# Shaping a minibinder against a Hexacorallia RGS protein

The target was an RGS domain-containing protein from Hexacorallia, and the starting design was a 65-residue minibinder with two helices.

Target sequence: MSFSSVTLWCRRKENSSVKLLNNSNGSASEMTKPTIDEMKNWKHDFHALLSSKYGVNQFQEFLRSQYGEENLCFWLAVEDYRRLEDRESRRDMARMIYEDYVSTLSPTEISLDAKIRATVDKSMSDPDQNTFDPAQDHIYTLMYHDCFPRFIKSKHYKNLIKSS

Starting design: RRRRRKHISIAELARRLETYINFFARQIRQNAGRLSGREIAEAIREFIAYLIDYILMRIRIWLAA

Computed backbone of the complex, before any changes:
Amino acid sequence: MSFSSVTLWCRRKENSSVKLLNNSNGSASEMTKPTIDEMKNWKHDFHALLSSKYGVNQFQEFLRSQYGEENLCFWLAVEDYRRLEDRESRRDMARMIYEDYVSTLSPTEISLDAKIRATVDKSMSDPDQNTFDPAQDHIYTLMYHDCFPRFIKSKHYKNLIKSS
Amino acid sequence: RRRRRKHISIAELARRLETYINFFARQIRQNAGRLSGREIAEAIREFIAYLIDYILMRIRIWLAA
Repeated sequence: MSFSSVTLWCRRKENSSVKLLNNSNGSASEMTKPTIDEMKNWKHDFHALLSSKYGVNQFQEFLRSQYGEENLCFWLAVEDYRRLEDRESRRDMARMIYEDYVSTLSPTEISLDAKIRATVDKSMSDPDQNTFDPAQDHIYTLMYHDCFPRFIKSKHYKNLIKSS
Repeated sequence: RRRRRKHISIAELARRLETYINFFARQIRQNAGRLSGREIAEAIREFIAYLIDYILMRIRIWLAA
């Protein structure tokens, strides 16, 4: 089990304004690149894309360039949240997710309808493992119908699946 | 149509940073026996980058107000 998955949902652009700890071993070569056939399968299986560390990185780069990555970051944060086993960590991370993605005060607020938002609001006093599941399902569906097809049609994706 | 609804107080920012730091410290403590020194260093680096970006984002919002 790796702690690194807890921080992936908030990964900054590679060229964040501050890199105080030079990363001598943080090259893209440490992220295993899938086979071309695996990457071609992504167009038929959005879940396969989201389950690939390399795929998520590429999809996130695409989203940053034109659209905004908040839906993907929220989706990934909920995956990490679901794996938490203790109540105090769950309470803290639920607050972090809410403040970053659900609150109208956040510049990275996601689009939730009023019913889903009310359900999340109600559970925030004592969050459980499933607190964000309806919101996560909604955001998955939004991505599946909008930015995912745009990624699959993009030059970014087409360049990835080219034979070298 | 952007309003100042995205502005938060300095006190609220401090409380959010405390929550983020406490959460991260707890995750390190709970997983220390399962993590290599390299994995811990990478996690700390990523968390520091997250905090810095979060603070810079909040400063930009304050400056735009």

Binder helix 1 lay along a stretch of the target that mixes acidic and greasy side chains. Its F23 nestled among target L84, S89, D92, M93 and M96, while R16, Y20 and R26 made polar contacts with nearby acids. Helix 2 reached from target F3 to the loop around target P107.

All structures and binding outcomes here came from computation, not from measurement. Each round altered the template, meaning the best design so far, and was compared with it.

## Charged side chains on the two helices

Round 1 combined R26→E/R45→V. Binder R26 had rested against target E88 and S89 and formed salt bridges with E88 and D92, while binder R45 had touched target L21. The calculation strongly disfavored the pair, and it was dropped. No reliable pose emerged. Placing an acid beside two target acids probably caused repulsion, although the two swaps were not tested separately.

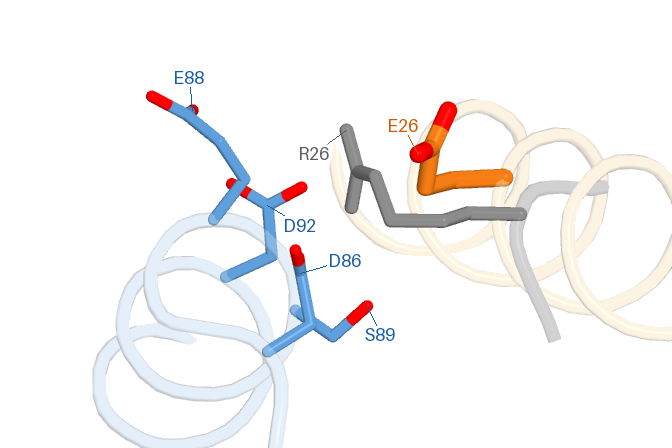
R26→E near target D86, E88, S89 and D92, with the old side chain in gray, the new one in orange and target residues in blue. In every panel, a dashed line is a polar contact in that particular model; only those that persist from model to model count as bonds in the text.

Round 2 made D53→T on helix 2, where the aspartate had only grazed target R12. The swap was predicted to be neutral and was not kept. Threonine brushed target K13 and E14 instead, and a few contacts elsewhere lapsed. Neither side chain appeared to hold much.

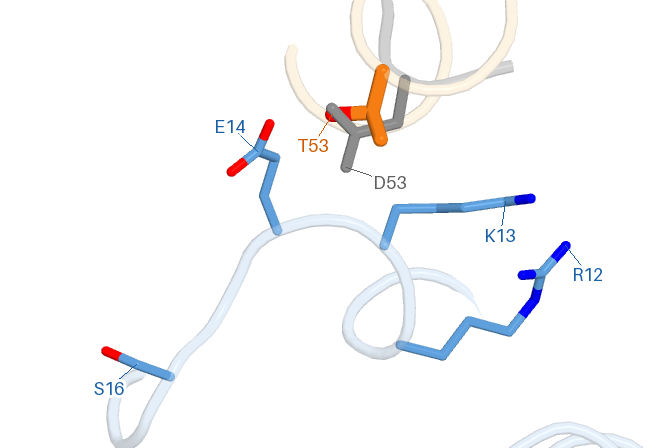
D53→T with target R12, K13, E14 and S16.

In round 3, E42→R reversed the charge of a binder residue with no lasting target contact. It was expected neither to help nor to hurt, so the template stood. Arginine found no partner either. Binder Y20 lost its hydrogen bond to target D100, among other lapses, at no evident cost.

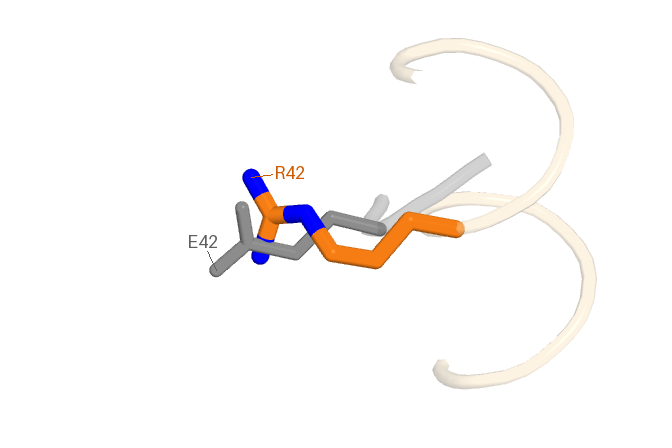
E42→R, with no target residue close enough to be drawn.

## The target's P107 loop and the binder's periphery

Round 4 tried R58→Y, replacing a helix 2 arginine that had hydrogen-bonded to the backbone of target L105. The predicted effect was large and positive, and this design became the template. Tyrosine lay against target P107. Elsewhere, binder Y54 replaced Y50 as a hydrogen-bond partner of target D100, and binder T19 and Y20 picked up target M96 and W9, respectively. Aromatic rings pack well on proline, which may have seated helix 2 better than the flexible arginine did.

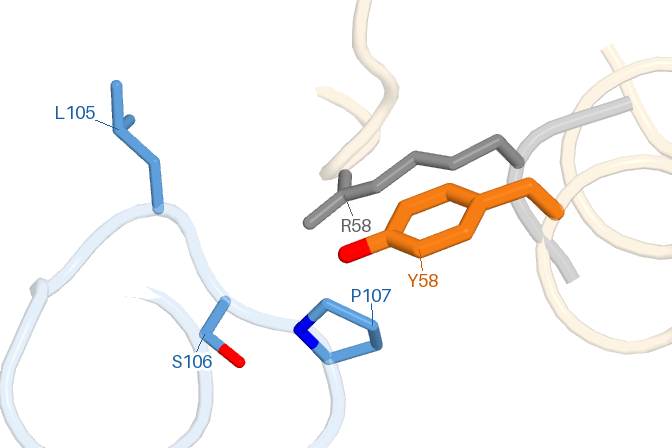
R58→Y beside target L105, S106 and P107.

Binder R38, which had no steady partner on the target, was changed in round 5 by R38→E. The calculation showed no real preference, and the swap was set aside. The pose moved and contacts with target W9 lapsed, but glutamate also stayed unengaged, suggesting that charge mattered little here.

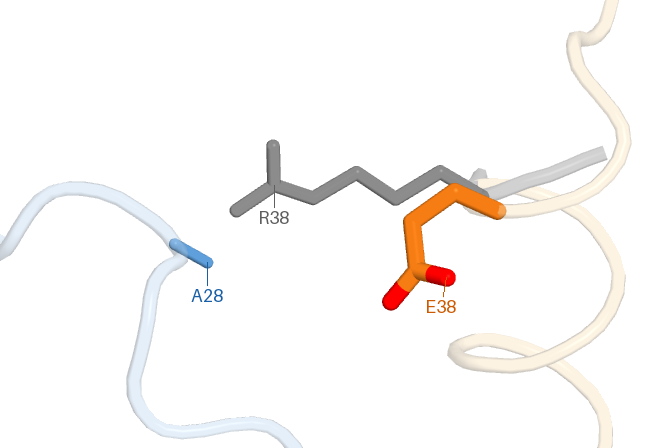
R38→E near target A28.

Round 6 introduced K6→L in the binder's N-terminal loop. In the template, this lysine lay along target L105, S106 and P107 and formed a salt bridge with E109. The swap was expected to hurt badly and was discarded. In a shifted pose, leucine touched only target S106. It probably lacked both the reach and the charge that had let lysine span the loop.

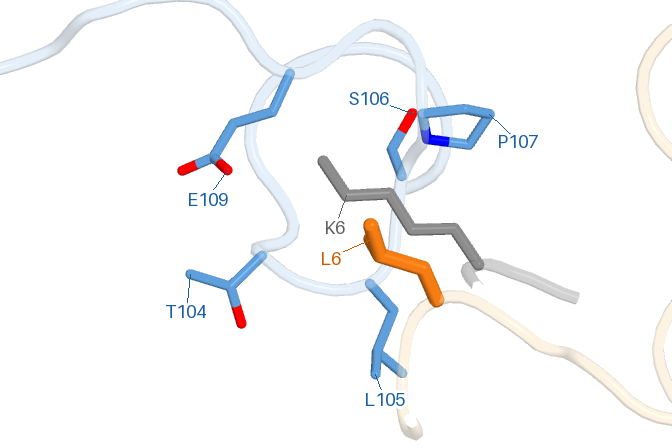
K6→L with target T104, L105, S106, P107 and E109.

Round 7 made Y58→V, exchanging the binder ring that rested on target P107. This was predicted to be highly deleterious, so tyrosine stayed. The complex could no longer be modelled with confidence. Hydrophobicity alone seemed insufficient: valine is short, may not reach the proline, and suits a helix less well.

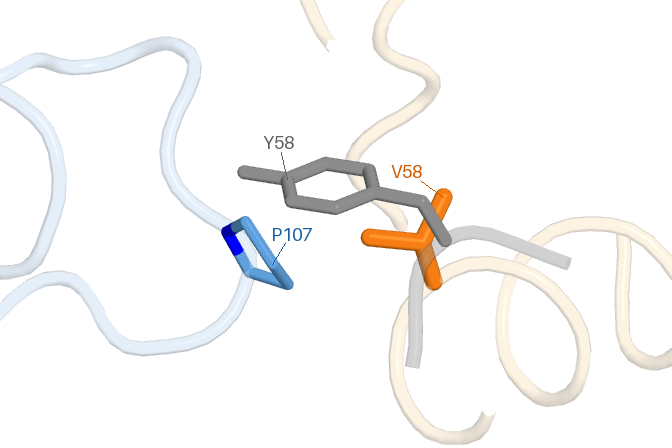
Y58→V next to target P107.

In round 8, R60→M removed a helix 2 charge that had made no consistent target contact. The predicted effect was negligible, and the template was retained. Although the pose shifted, methionine found nothing to pack against, as would be expected outside the binding face.

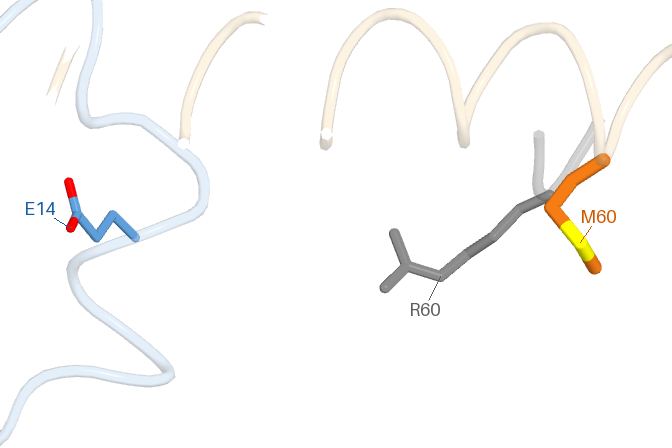
R60→M near target E14.

## Helix 1 near target D92, and outlying positions

Round 9 paired N22→R/Q30→L on helix 1. Binder N22 had lacked a stable contact, whereas Q30 had hydrogen-bonded to target D86. Together the swaps were expected to help, and both entered the template. In an adjusted pose, binder R22 formed a salt bridge with target D92, which binder R26 gave up, and also came close to the like charge of target R95. Binder L30 merely skimmed target D86 and S89. The new bridge is a plausible cause, but it replaced an existing one, and neither swap can be credited alone.

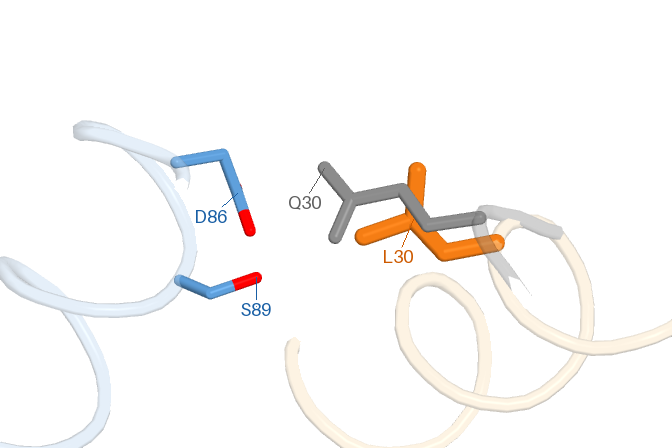
Q30→L, one of the two swaps, beside target D86 and S89.

Round 10 applied E42→R to this template, where the binder glutamate was still without a partner. The calculation neither favored nor disfavored it, and it was not adopted. This time arginine formed a salt bridge with target E30. An exposed ion pair far from the main patch may be worth little, since water competes for both charges.

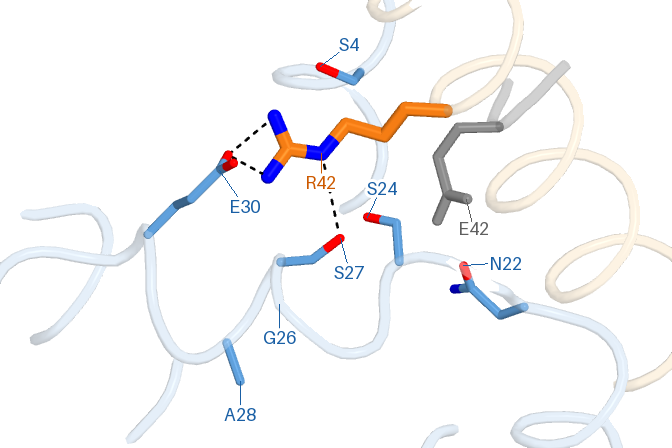
E42→R with target residues including S27, A28 and E30.

The conservative swap R5→K followed in round 11, at a binder loop position with no persistent contact. It was predicted to be neutral and was left out. The pose moved, but lysine kept the same charge and likewise engaged nothing.

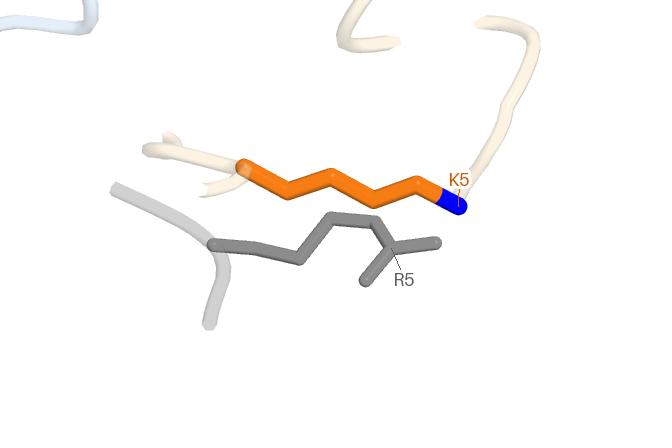
R5→K, with no target residue within drawing range.

Round 12 offered the unpartnered binder R38 a ring through R38→Y. No appreciable effect was predicted, so arginine remained. Tyrosine made no steady contact, though binder D53 gained a salt bridge with target R12. With basic, acidic and aromatic residues all faring alike, position 38 appeared to lie outside the working interface.

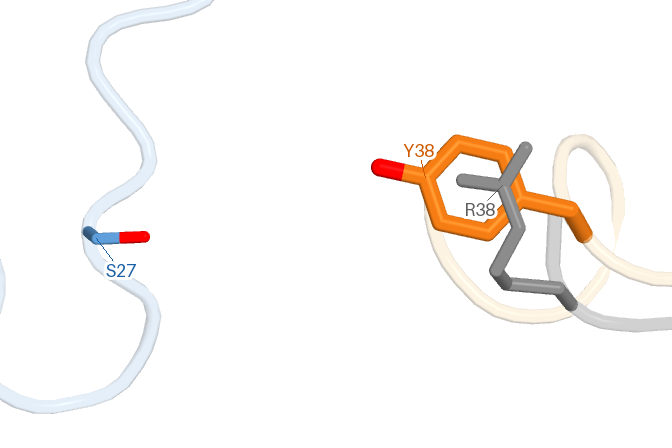
R38→Y near target S27.

## Around target D100 and F3

Round 13 tested Y54→E, where the binder tyrosine had both leaned on target D100 and hydrogen-bonded to it. The predicted effect was negative, and the swap was rejected. As the pose shifted, glutamate formed a salt bridge with target R12 but also sat near D100. Repulsion and the lost ring packing probably outweighed that bridge, even though binder Y50 recovered its hydrogen bond to D100.

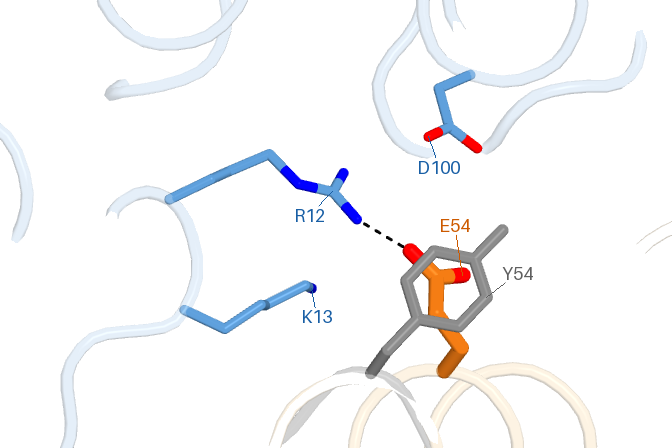
Y54→E with target R12, K13 and D100.

In round 14, Y20→S shortened a helix 1 residue that had packed against target M96 and hydrogen-bonded to D100. The swap was predicted to be neutral, leaving the template unchanged. Serine hardly reached M96, while in the altered pose binder R26 regained its bridge to target D92. Either the tyrosine had contributed little or the rearrangement made up for its loss.

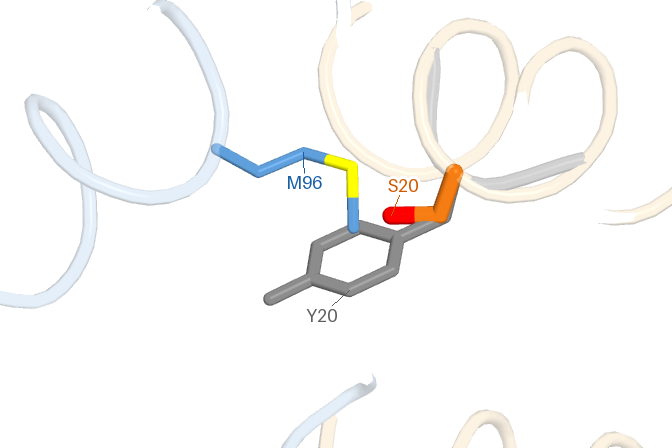
Y20→S beside target M96, with the old binder laid onto the new pose.

Round 15 combined I28→R/R34→W. Binder I28 had packed against target F3, and R34 had just brushed target M1. The pair was expected to hurt severely and was not carried forward. No trustworthy pose was obtained. Putting a charge into the greasy contact with F3 was a likely cause, but the bulky tryptophan may have contributed too.

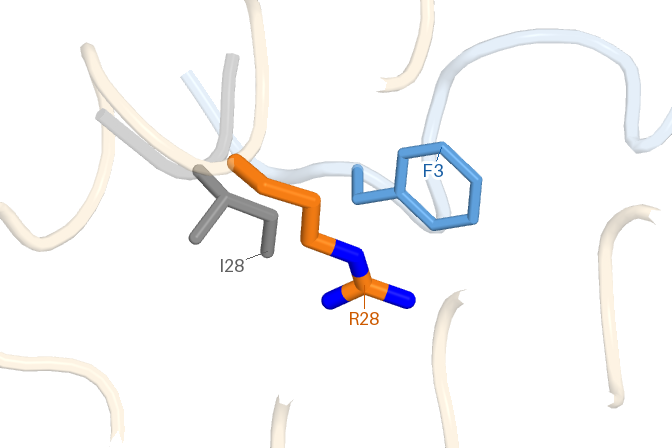
I28→R, one of the two swaps, next to target F3.

Round 16 made Y20→R, again replacing the binder tyrosine that touched target M96 and D100. The swap was predicted to be beneficial, and it gave the new template. The pose shifted, and arginine kept the packing on M96 while forming salt bridges with both target E99 and D100. Since serine had done as well as tyrosine, the gain probably came from delivering a positive charge to these acids, which neither earlier residue could do.

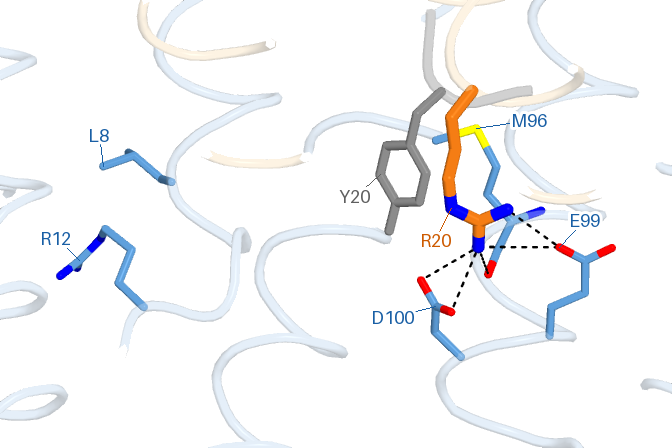
Y20→R with target residues including M96, E99 and D100.

Round 17 tried E42→R on the updated template, whose glutamate again had no steady contact. The predicted effect was neutral, and glutamate was retained. Arginine only grazed target L20. Its inconsistent contacts across templates suggested that this position had no fixed partner.

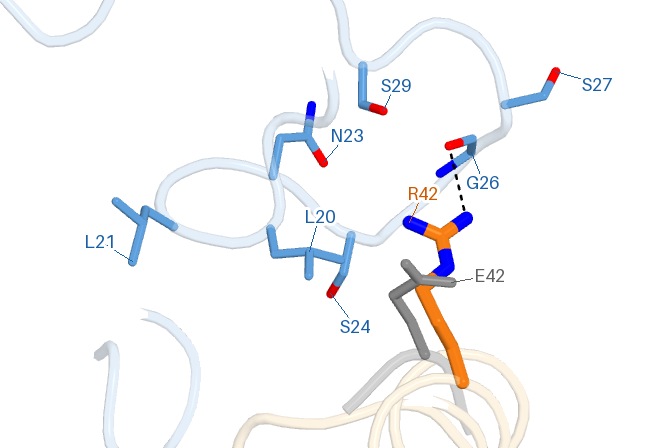
E42→R with target residues including L20, L21 and S24.

## What this target wants from a binder

The best design came from round 16 and carried Y20→R/N22→R/Q30→L/R58→Y. Its interface was modelled with confidence, and it was predicted to bind far better than the starting design.

Final design: RRRRRKHISIAELARRLETRIRFFARQIRLNAGRLSGREIAEAIREFIAYLIDYILMYIRIWLAA

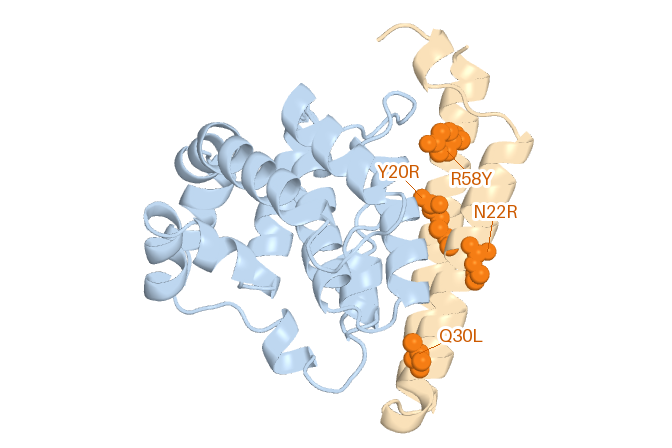
The whole final complex, with the target in pale blue, the binder in pale orange and side chains that differ from the start as orange spheres.

The predictions favored long, positive side chains on helix 1 facing the target's acids: binder R20 at E99 and D100, R26 at E88, and R22 at D92, though the last two were changed only in paired swaps. They also favored tyrosines on helix 2, with Y54 at target D100 and Y58 at target P107, alongside binder M57 and I61.

The modelled interface also had two hydrophobic anchors. Binder F23, which was never swapped, sat among target V6, L84, M93 and M96, while binder I28, L35 and A43 surrounded target F3. Lysine was preferred to leucine at binder position 6, although it made no steady contact in the final model.

The calculations argued against an acid facing target D100 and a short side chain at binder position 58. Less certainly, they warned against an acid facing target E88 and D92, or a charge against target F3. The swaps tried at binder positions 5, 38, 42, 53 and 60 made little predicted difference, even when a new salt bridge appeared.